Substitutions in an antibody Fv against the UPF0235 protein DRJ52_04090

The target, from a Thermoprotei archaeon: MANYLIEDRDGVFLKVMVKSRAKANRIVGVEGDYLVVEIAAPPTAGRANTELLKFLRKELGVSQIAIIRGMRSRDKILFLRDADPAKVREAIEKILGESS

The starting Fv, numbered sequentially along each chain: VH: QVQLVQSGAEVKKPGSSVKVSCKASGGGYGVFAISWVRQAPGQGLEWMGRIIPNAVYQNYAQKFQGRVTITADESTSTAYMELSSLRSEDTAVYYCASNPFIGTRLTRGFDIWGQGTMVTVSS VL: DIQMTQSPSSLSASVGDRVTITCRASQGEKSSLAWYQQKPGKAPKLLIYDASKLQTGVPSRFSGSGSGTDFTFTISSLQPEDIATYYCQQDYTRPLTFGGGTKVEIK

Predicted starting complex, target first:
Amino acid sequence: MANYLIEDRDGVFLKVMVKSRAKANRIVGVEGDYLVVEIAAPPTAGRANTELLKFLRKELGVSQIAIIRGMRSRDKILFLRDADPAKVREAIEKILGESS
Amino acid sequence: QVQLVQSGAEVKKPGSSVKVSCKASGGGYGVFAISWVRQAPGQGLEWMGRIIPNAVYQNYAQKFQGRVTITADESTSTAYMELSSLRSEDTAVYYCASNPFIGTRLTRGFDIWGQGTMVTVSS
Amino acid sequence: DIQMTQSPSSLSASVGDRVTITCRASQGEKSSLAWYQQKPGKAPKLLIYDASKLQTGVPSRFSGSGSGTDFTFTISSLQPEDIATYYCQQDYTRPLTFGGGTKVEIK
């Protein structure tokens, strides 16, 4: 079972693997315990990170999201502050089911 | 593997403040949240508060609200706990603790602890 | 605040004995409970998380069970190196709270 979403009392942790320089922003699938996210931005000067956070805020309907680990790595840990774990899981699973 | 290394013991006067540091080092895995737990001599454990670094999120036990400030500096991988208006009852060992990844698994308990910092408050 | 009532406060047992320690939460129906071992002068060591899950590297003689408000920690066969104080800790309501501890000694 993939463990990309970890419930916390104060929000949700997400393990993501970012593939930069993509044609479009999208949640693609799961590799190991990481949610694979394609980002239409270069990895330089924090541009991919900025685009990732903007995209996921909109896509998952969350207001506060930060990179807490992996700022300079494609393998990242994000924290979705005050997010409801059930709603976030449901949103991701719907997206992944639609991309099959 | 992640290690938490704390600053050295301190002796303080009542009414002053103390700031204890907790540096995370080792491995490529980050510390998700850092909590501060204290233990008075011969006593049990008492949770004080928590920070999630880079998320700008602090959370304190009500008992310490107004006296404790927990901060973090991601560039140095260091968290800080500052306790003000010290009293003799604040004499304790202060621990930082966290739930890091172990491999690809996140634990819910405090798996990693600092070595502790003795703070003695006496006149 | 959730109060964690831990029993007994101390116990003495022989090597090889089965040891049982209990924690009762003043309220709650979640299984987010941890058990720690602490030796004098040392930081606590996590043994059990989520009430029953054994932390990596912890001997299998340690176990935990329970849910809701009643939780049990067991050492199936006490060893000399298990002399320590044991604490439970809840993580479903802030502030996070610990039981009062159980000091375990060898007869």

The site lay on strands carrying Ile6, Glu7, Asp8, Phe13, Ile68, Arg69, Ile77, Phe79 and Arg81, with Arg9 and Asp10 in a loop. Binder residues are marked heavy or light, and unmarked residues are the target's. All structures and outcomes are in silico predictions from a model of the interface, not measurements.

Variant 1 changed CDR-H2 with heavy p.Asn54Ser and p.Tyr57Arg. The asparagine had rested on Ile68, and the tyrosine on Asp10 and Arg81. Predicted binding was greatly reduced, and no reliable pose emerged. Putting a positive charge in place of a ring beside Arg81 may have caused repulsion.

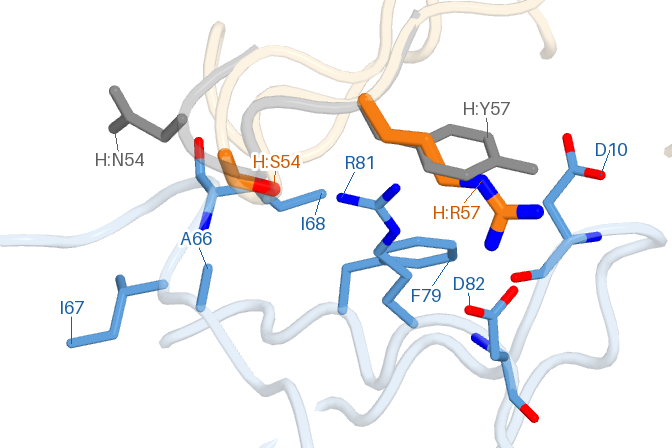
Heavy p.Asn54Ser and p.Tyr57Arg laid onto the earlier pose near Asp10, Ile68 and Arg81, with old side chains gray, new ones orange and the target blue. Each close-up shows one of several predicted models, with close polar atoms joined by dashes; the text counts only contacts that most of the models share.

Variant 2 combined heavy p.Gly30Lys, p.Ile52Asn and p.Val56Ile. Heavy Gly30 had no stable contact, heavy Ile52 lay against Phe79, and heavy Val56 grazed Arg81. The set was computed to be highly unfavorable, with no dependable pose. A polar amide is plausibly a poor partner for Phe79.

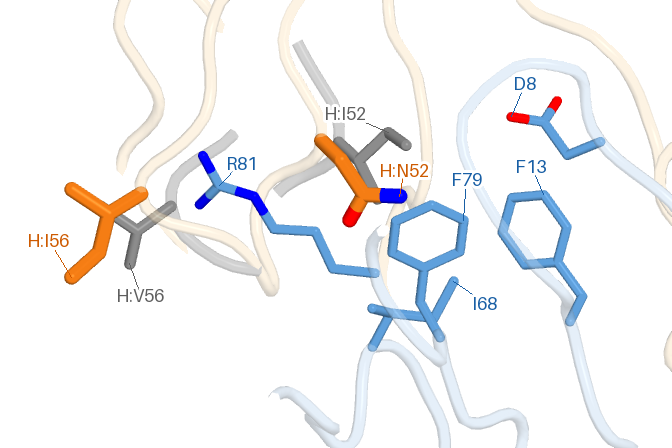
Heavy p.Ile52Asn and p.Val56Ile laid onto the earlier pose near Phe79 and Arg81.

Variant 3 carried heavy p.Phe32Met and p.Asn54Ser with light p.Tyr92Val. The old residues had touched Phe13 and Ile68, Ile68 alone, and Arg9 by a backbone hydrogen bond, respectively. Predicted binding was essentially unchanged, so the start remained the running best. Heavy Met32 kept Phe13 and heavy Ser54 kept Ile68, while light Val92 only brushed Arg9 and light Leu96 settled against it. The serine being tolerated here points to heavy Arg57 as the problem in variant 1.

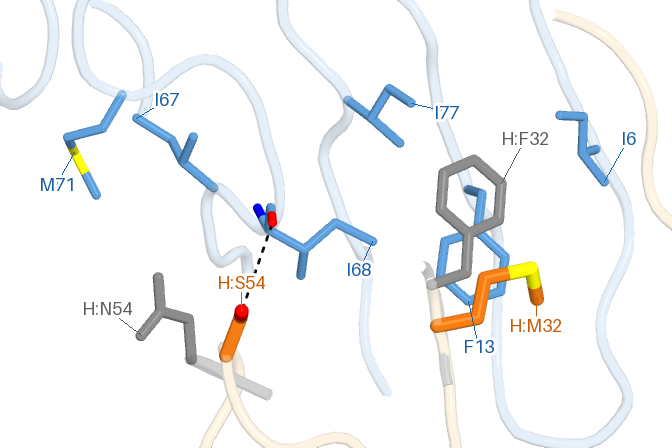
Heavy p.Phe32Met and p.Asn54Ser near Phe13 and Ile68.

Variant 4 changed CDR-H3 with heavy p.Leu106Thr and p.Thr107Asp. The leucine had covered Ile6 and Phe13, and the threonine had no lasting contact. Predicted binding improved, making this the running best. Heavy Thr106 kept Phe13 and hydrogen-bonded to Asp8 and the Glu7 backbone, while heavy Asp107 grazed Arg9. The backbones of heavy Thr104 and Thr106 both paired with that of Glu7, and the former gave up a bond to Lys15. This strand-like pairing may explain the gain, since β-branched threonine suits an extended chain.

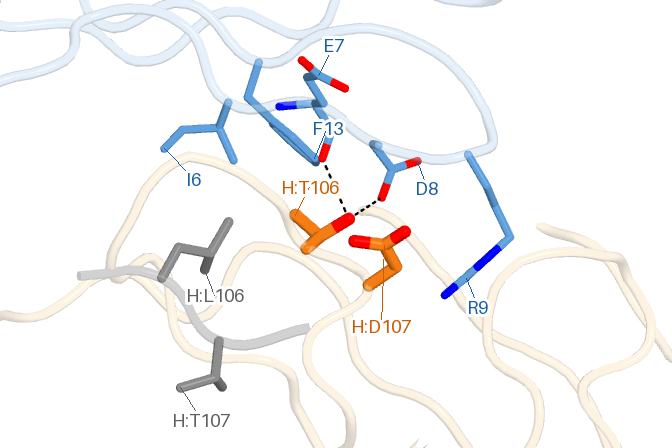
Heavy p.Leu106Thr and p.Thr107Asp near Glu7, Asp8, Arg9 and Phe13, with the old binder laid onto the new pose.

Variant 5 paired light p.Lys30Ser, at a position without stable contact, with light p.Arg94Tyr, where the arginine had a salt bridge to Asp10. Together they were predicted to weaken binding severely. With no trustworthy pose, the contacts could not explain why.

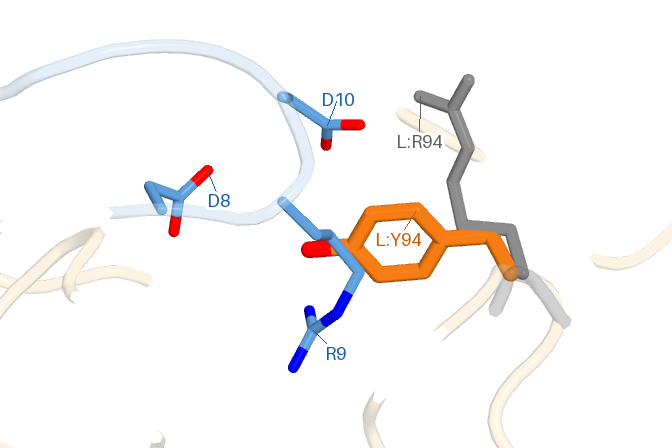
Light p.Arg94Tyr laid onto the earlier pose near Arg9 and Asp10.

Variant 6 put light p.Arg94Tyr with light p.Ser32Tyr and heavy p.Asn54Gly. Light Arg94 had bridged to Asp10, light Ser32 had no steady partner, and heavy Asn54 had lain on Ile68 and bonded to its backbone. The combination was computed to be favorable and became the running best. Light Tyr94 lay against Arg9 and Asp10 and hydrogen-bonded to the latter, heavy Gly54 skimmed Ile68, and light Tyr32 made no stable contact. A ring that covers both loop residues may suit this spot, but the opposite outcome of variant 5 suggests the accompanying substitutions mattered.

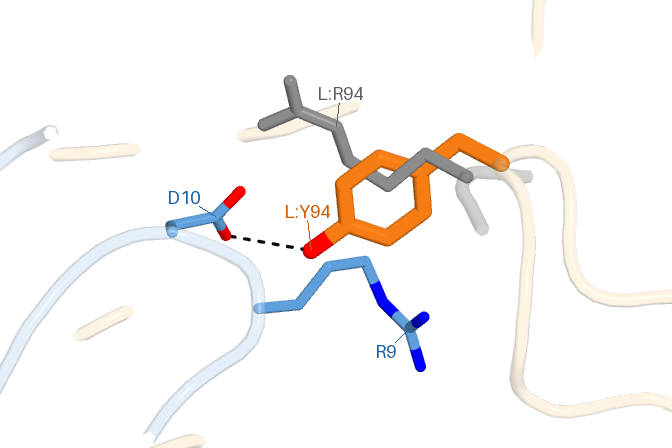
Light p.Arg94Tyr beside Arg9 and Asp10.

Variant 7 combined heavy p.Tyr29Phe and light p.Asp91Gly. The tyrosine had a backbone hydrogen bond to Arg69, and the aspartate held Arg9 by both a backbone bond and a salt bridge. Predicted binding fell sharply. Heavy Phe29 only leaned on Arg69, light Gly91 hardly reached Arg9, and light Tyr94 lost its bond to Asp10. Removing the countercharge for Arg9 was the likelier cause.

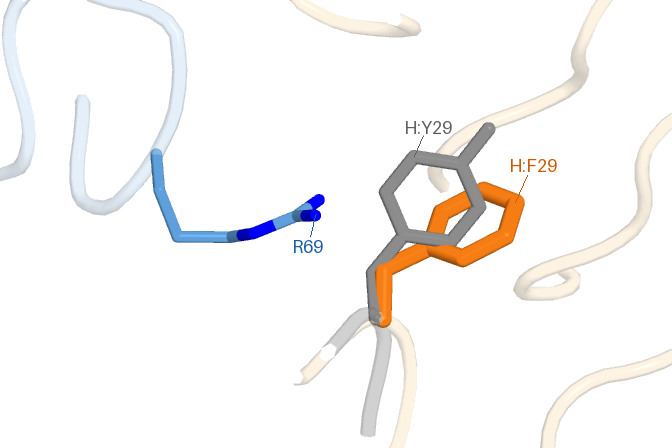
Heavy p.Tyr29Phe beside Arg69.

Variant 8 carried heavy p.Ile52Val and p.Thr104Val with light p.Asp91Phe and p.Leu96Gly. Heavy Ile52 had contacted Phe13 and Phe79, heavy Thr104 had paired with the Glu7 backbone, light Asp91 had gripped Arg9, and light Leu96 had grazed it. The result was computed to be very unfavorable. Both valines kept the old contacts, and heavy Val52 added Ile68. However, light Phe91 scarcely met Arg9, light Gly96 lost contact, and the light Tyr94 bond to Asp10 disappeared, again implicating the hold on that loop.

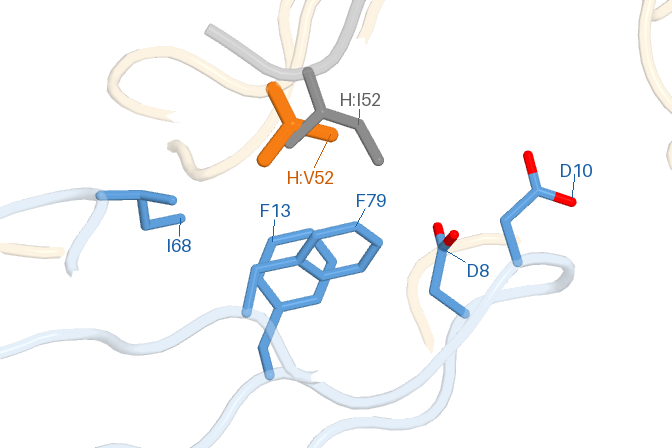
Heavy p.Ile52Val near Phe13, Ile68 and Phe79.

Variant 9 introduced heavy p.Phe101Tyr and p.Thr104Asn with light p.Glu29Ile. The phenylalanine had sat on Ile6 and Ile77, the threonine had paired with Glu7, and the glutamate had no stable contact. Predicted binding was much reduced, leaving no credible pose. Asparagine favors extended backbones less than threonine does, so it may have unsettled CDR-H3.

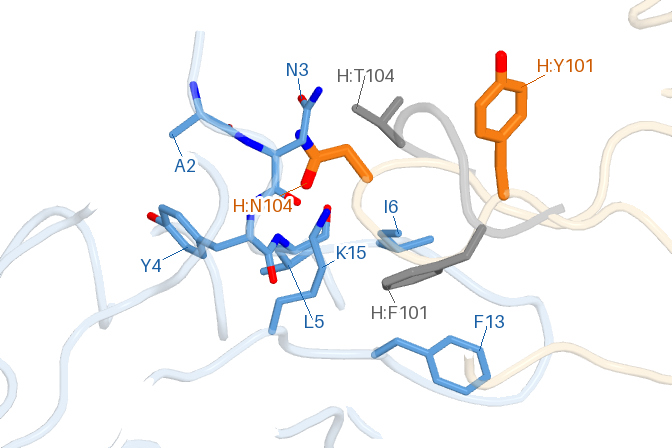
Heavy p.Phe101Tyr and p.Thr104Asn laid onto the earlier pose near Leu5, Ile6 and Phe13.

Variant 10 changed CDR-L3 with light p.Tyr94Gln and p.Leu96Glu. The tyrosine had covered Arg9 and Asp10, and the leucine had just reached Arg9. The pair was predicted to weaken binding greatly. Yet light Gln94 still bonded to Asp10, and light Glu96 formed a salt bridge to Arg9. Packing on Asp10 was lost, as were the heavy Tyr29 bond to Arg69 and the heavy Phe101 contact with Ile77. The new charge pair may not have repaid the lost packing and the cost of stripping water from glutamate.

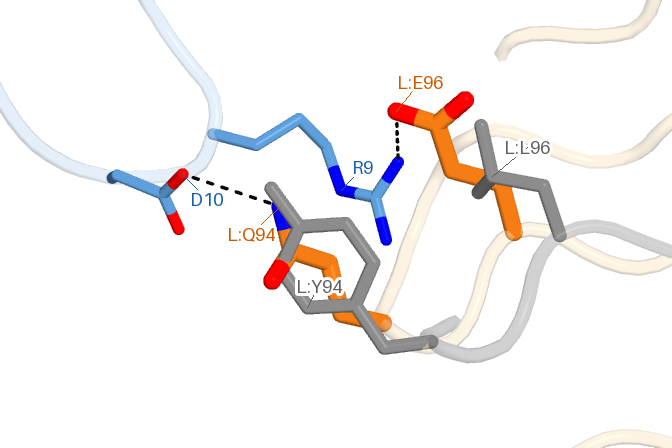
Light p.Tyr94Gln and p.Leu96Glu beside Arg9 and Asp10.

Variant 11 joined heavy p.Phe101Tyr and p.Thr104Asn to light p.Asp91Thr, at positions that had contacted Ile6 and Ile77, Glu7, and Arg9, respectively. Predicted binding dropped steeply, and no pose could be trusted. Either the heavy pair shared with variant 9 or the missing carboxylate could have been responsible.

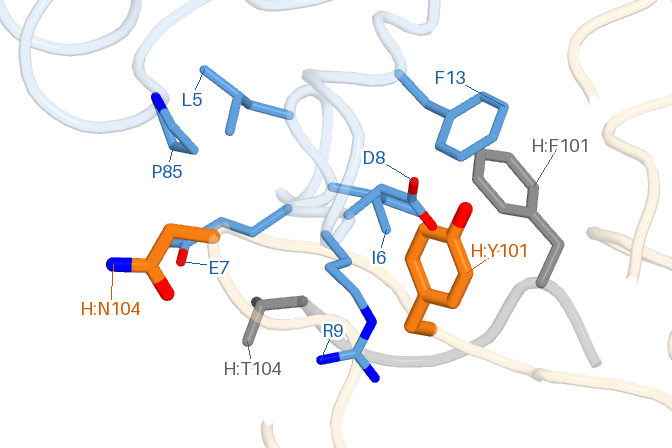
Heavy p.Phe101Tyr and p.Thr104Asn laid onto the earlier pose near Ile6, Glu7 and Phe13.

Variant 12 combined heavy p.Thr106Arg and light p.Asp91Ile. The threonine had bonded to Glu7 and Asp8 while touching Phe13, and the aspartate had secured Arg9. This was computed to be strongly unfavorable, without a reliable pose. A long cation may fit poorly against Phe13, and isoleucine cannot balance the charge of Arg9.

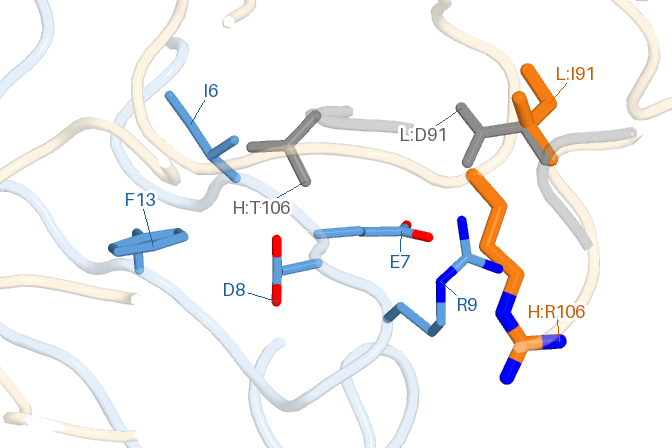
Heavy p.Thr106Arg and light p.Asp91Ile laid onto the earlier pose near Glu7, Asp8, Arg9 and Phe13.

Variant 13 changed CDR-H1 with heavy p.Gly28Phe and p.Gly30His. The first glycine had no stable contact, and the second brushed Arg69. Predicted binding stayed about level, and variant 6 remained the running best. Heavy Phe28 lay on Arg69 and bonded to it through the backbone, while heavy His30 had no steady partner. Heavy Pro53 and Glu74 also engaged Arg69, but heavy Tyr29 released it and heavy Phe101 left Ile77. Gains and losses apparently cancelled.

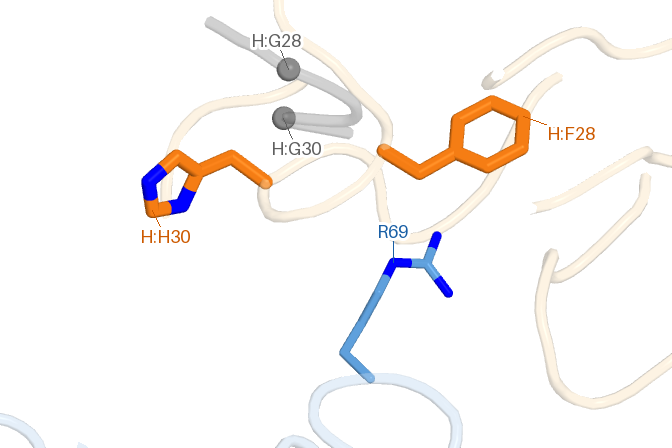
Heavy p.Gly28Phe and p.Gly30His near Arg69, with the old binder laid onto the new pose.

Variant 14 carried heavy p.Ile52Pro, p.Gly54Glu and p.Phe101Pro with light p.Asp91Tyr. In order, the old residues had contacted Phe13 and Phe79, Ile68 faintly, Ile6 and Ile77, and Arg9. Predicted binding was drastically reduced, and no convincing pose remained. The prolines could have distorted their loops, and the salt bridge to Arg9 was no longer possible.

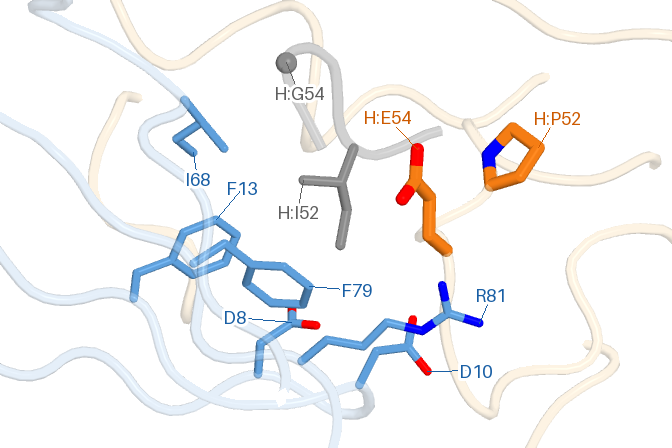
Heavy p.Ile52Pro and p.Gly54Glu laid onto the earlier pose near Phe13, Ile68 and Phe79.

Variant 15 paired light p.Tyr92Ile and p.Leu96Phe, whose old residues had met Arg9 by a backbone bond and a glancing touch. They were predicted to weaken binding. Light Ile92 kept the bond and light Phe96 pressed on Arg9, but the light Asp91 salt bridge and the heavy Tyr29 bond to Arg69 were lost. The larger ring may have nudged Arg9 away from its acidic partner.

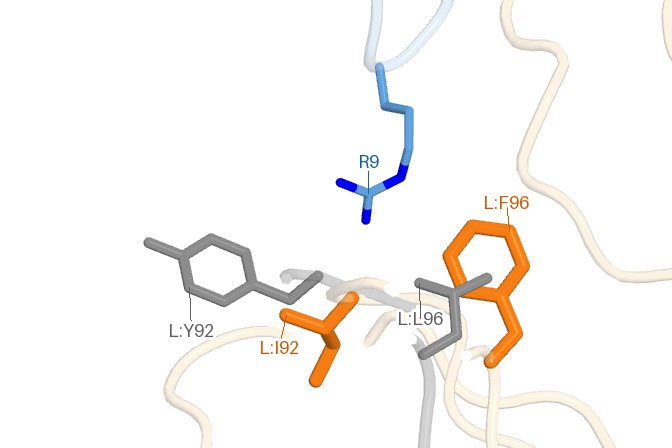
Light p.Tyr92Ile and p.Leu96Phe around Arg9.

Variant 16 combined heavy p.Phe32Leu, p.Phe101Tyr, p.Ile102Met and p.Thr106Ile. Heavy Phe32 had lain on Phe13 and Ile68, and heavy Phe101 on Ile6 and Ile77. Heavy Ile102 had no stable contact, and heavy Thr106 had engaged Glu7, Asp8 and Phe13. Predicted binding improved, and this became the running best.

Heavy Leu32 now touched Phe13, Arg69 and Ile77, heavy Tyr101 kept the old packing, and heavy Met102 grazed Asn3. Heavy Ile106 retained the Glu7 backbone pairing, rested on Asp8 and Phe13, and added a backbone bond to Arg9, as did heavy Asp107. Heavy Asn59 replaced light Tyr94 in bonding to Asp10, although heavy Arg105 came close to the like-charged Arg9. Isoleucine may have helped by keeping β-branching while adding nonpolar surface. The tolerance of heavy Tyr101 also shifted suspicion for variants 9 and 11 toward heavy Asn104.

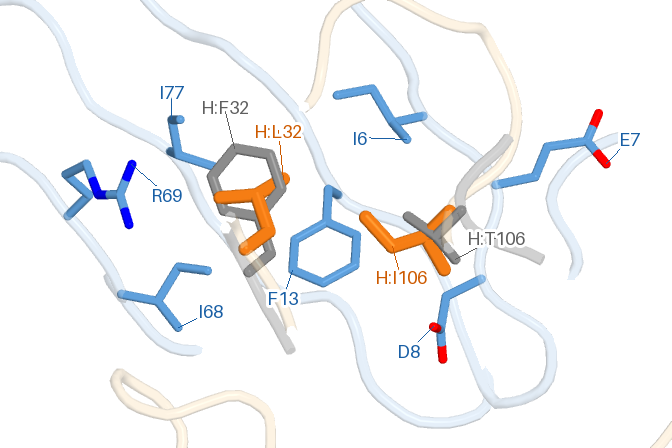
Heavy p.Phe32Leu and p.Thr106Ile near Glu7, Asp8, Phe13, Arg69 and Ile77.

Variant 17 carried heavy p.Leu32Phe, p.Thr104Asn and p.Arg108His. The leucine had contacted Phe13, Arg69 and Ile77, the threonine had paired with Glu7, and the arginine had skimmed Arg9. The set was computed to be markedly unfavorable. Heavy Phe32 only brushed Arg69, and heavy His108 had no stable contact. Lost packing probably contributed. Heavy Asn104 kept the Glu7 pairing, so any harm from it was not evident in its contacts.

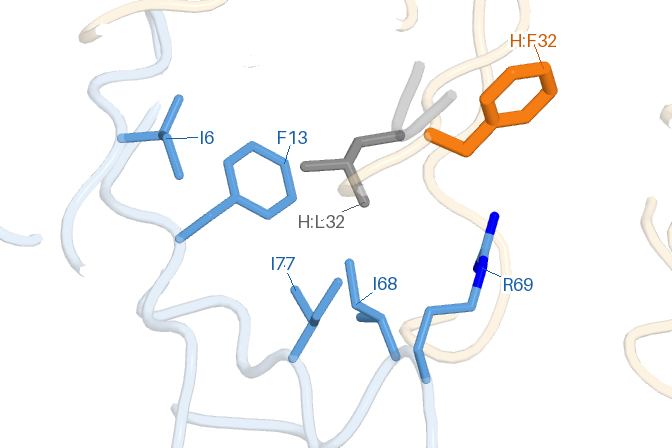
Heavy p.Leu32Phe near Phe13, Arg69 and Ile77.

Variant 18 combined heavy p.Leu32Phe, p.Asn99Ser and p.Ile106Thr. The leucine had sat on Phe13, Arg69 and Ile77, the asparagine had no steady partner, and the isoleucine had spanned Glu7 to Arg9 and Phe13. Predicted binding was reduced. Heavy Phe32 contacted Ile6, Phe13 and Ile77, and heavy Ser99 stayed clear. Heavy Thr106 regained its polar bonds but lost the backbone bond to Arg9, and light Leu96 no longer rested on Arg9. This suggests that leucine, isoleucine or both had contributed to variant 16.

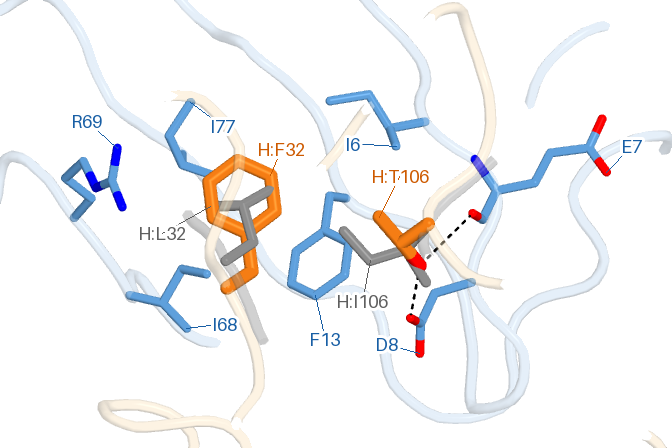
Heavy p.Leu32Phe and p.Ile106Thr near Ile6, Glu7, Asp8, Phe13 and Ile77.

The overall best was variant 16, with predicted binding far better than the start and a moderately confident modelled interface. It carried heavy p.Phe32Leu, p.Asn54Gly, p.Phe101Tyr, p.Ile102Met, p.Leu106Ile and p.Thr107Asp, plus light p.Ser32Tyr and p.Arg94Tyr.

Its sequence: VH: QVQLVQSGAEVKKPGSSVKVSCKASGGGYGVLAISWVRQAPGQGLEWMGRIIPGAVYQNYAQKFQGRVTITADESTSTAYMELSSLRSEDTAVYYCASNPYMGTRIDRGFDIWGQGTMVTVSS VL: DIQMTQSPSSLSASVGDRVTITCRASQGEKSYLAWYQQKPGKAPKLLIYDASKLQTGVPSRFSGSGSGTDFTFTISSLQPEDIATYYCQQDYTYPLTFGGGTKVEIK

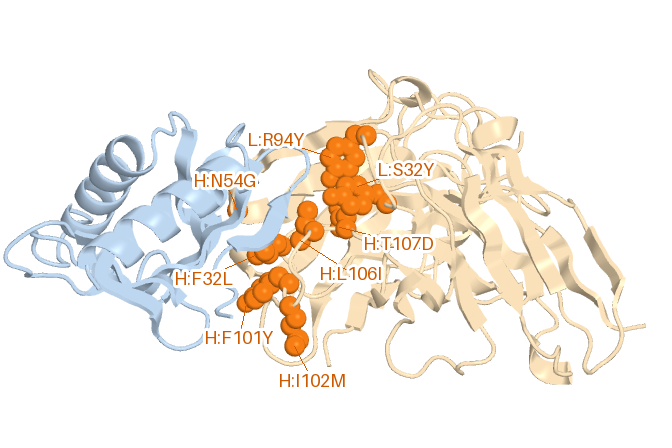
The final complex, with the target pale blue, the binder pale orange and side chains that differ from the start as orange spheres.

Although no substitution was tested alone, the predictions favored a CDR-H3 that pairs with the Glu7 backbone, with threonine at heavy 104 and β-branched isoleucine at heavy 106. For the nonpolar face of Ile6, Phe13, Ile77 and Phe79, they favored leucine at heavy 32, isoleucine at heavy 52 and an aromatic at heavy 101, with tyrosine at heavy 57 against Arg81. Around the charged loop, they favored aspartate at light 91 and leucine at light 96 for Arg9, tyrosine at light 94 over Arg9 and Asp10, and the unchanged heavy Arg50 bridging Asp8 and Asp10. They disfavored every variant that removed light Asp91, replaced heavy Thr104 or Ile52, or put arginine at heavy 57 or 106. Extra contacts with Arg69 brought no net predicted gain in variant 13, and neither did a new salt bridge to Arg9 that came with lost packing in variant 10.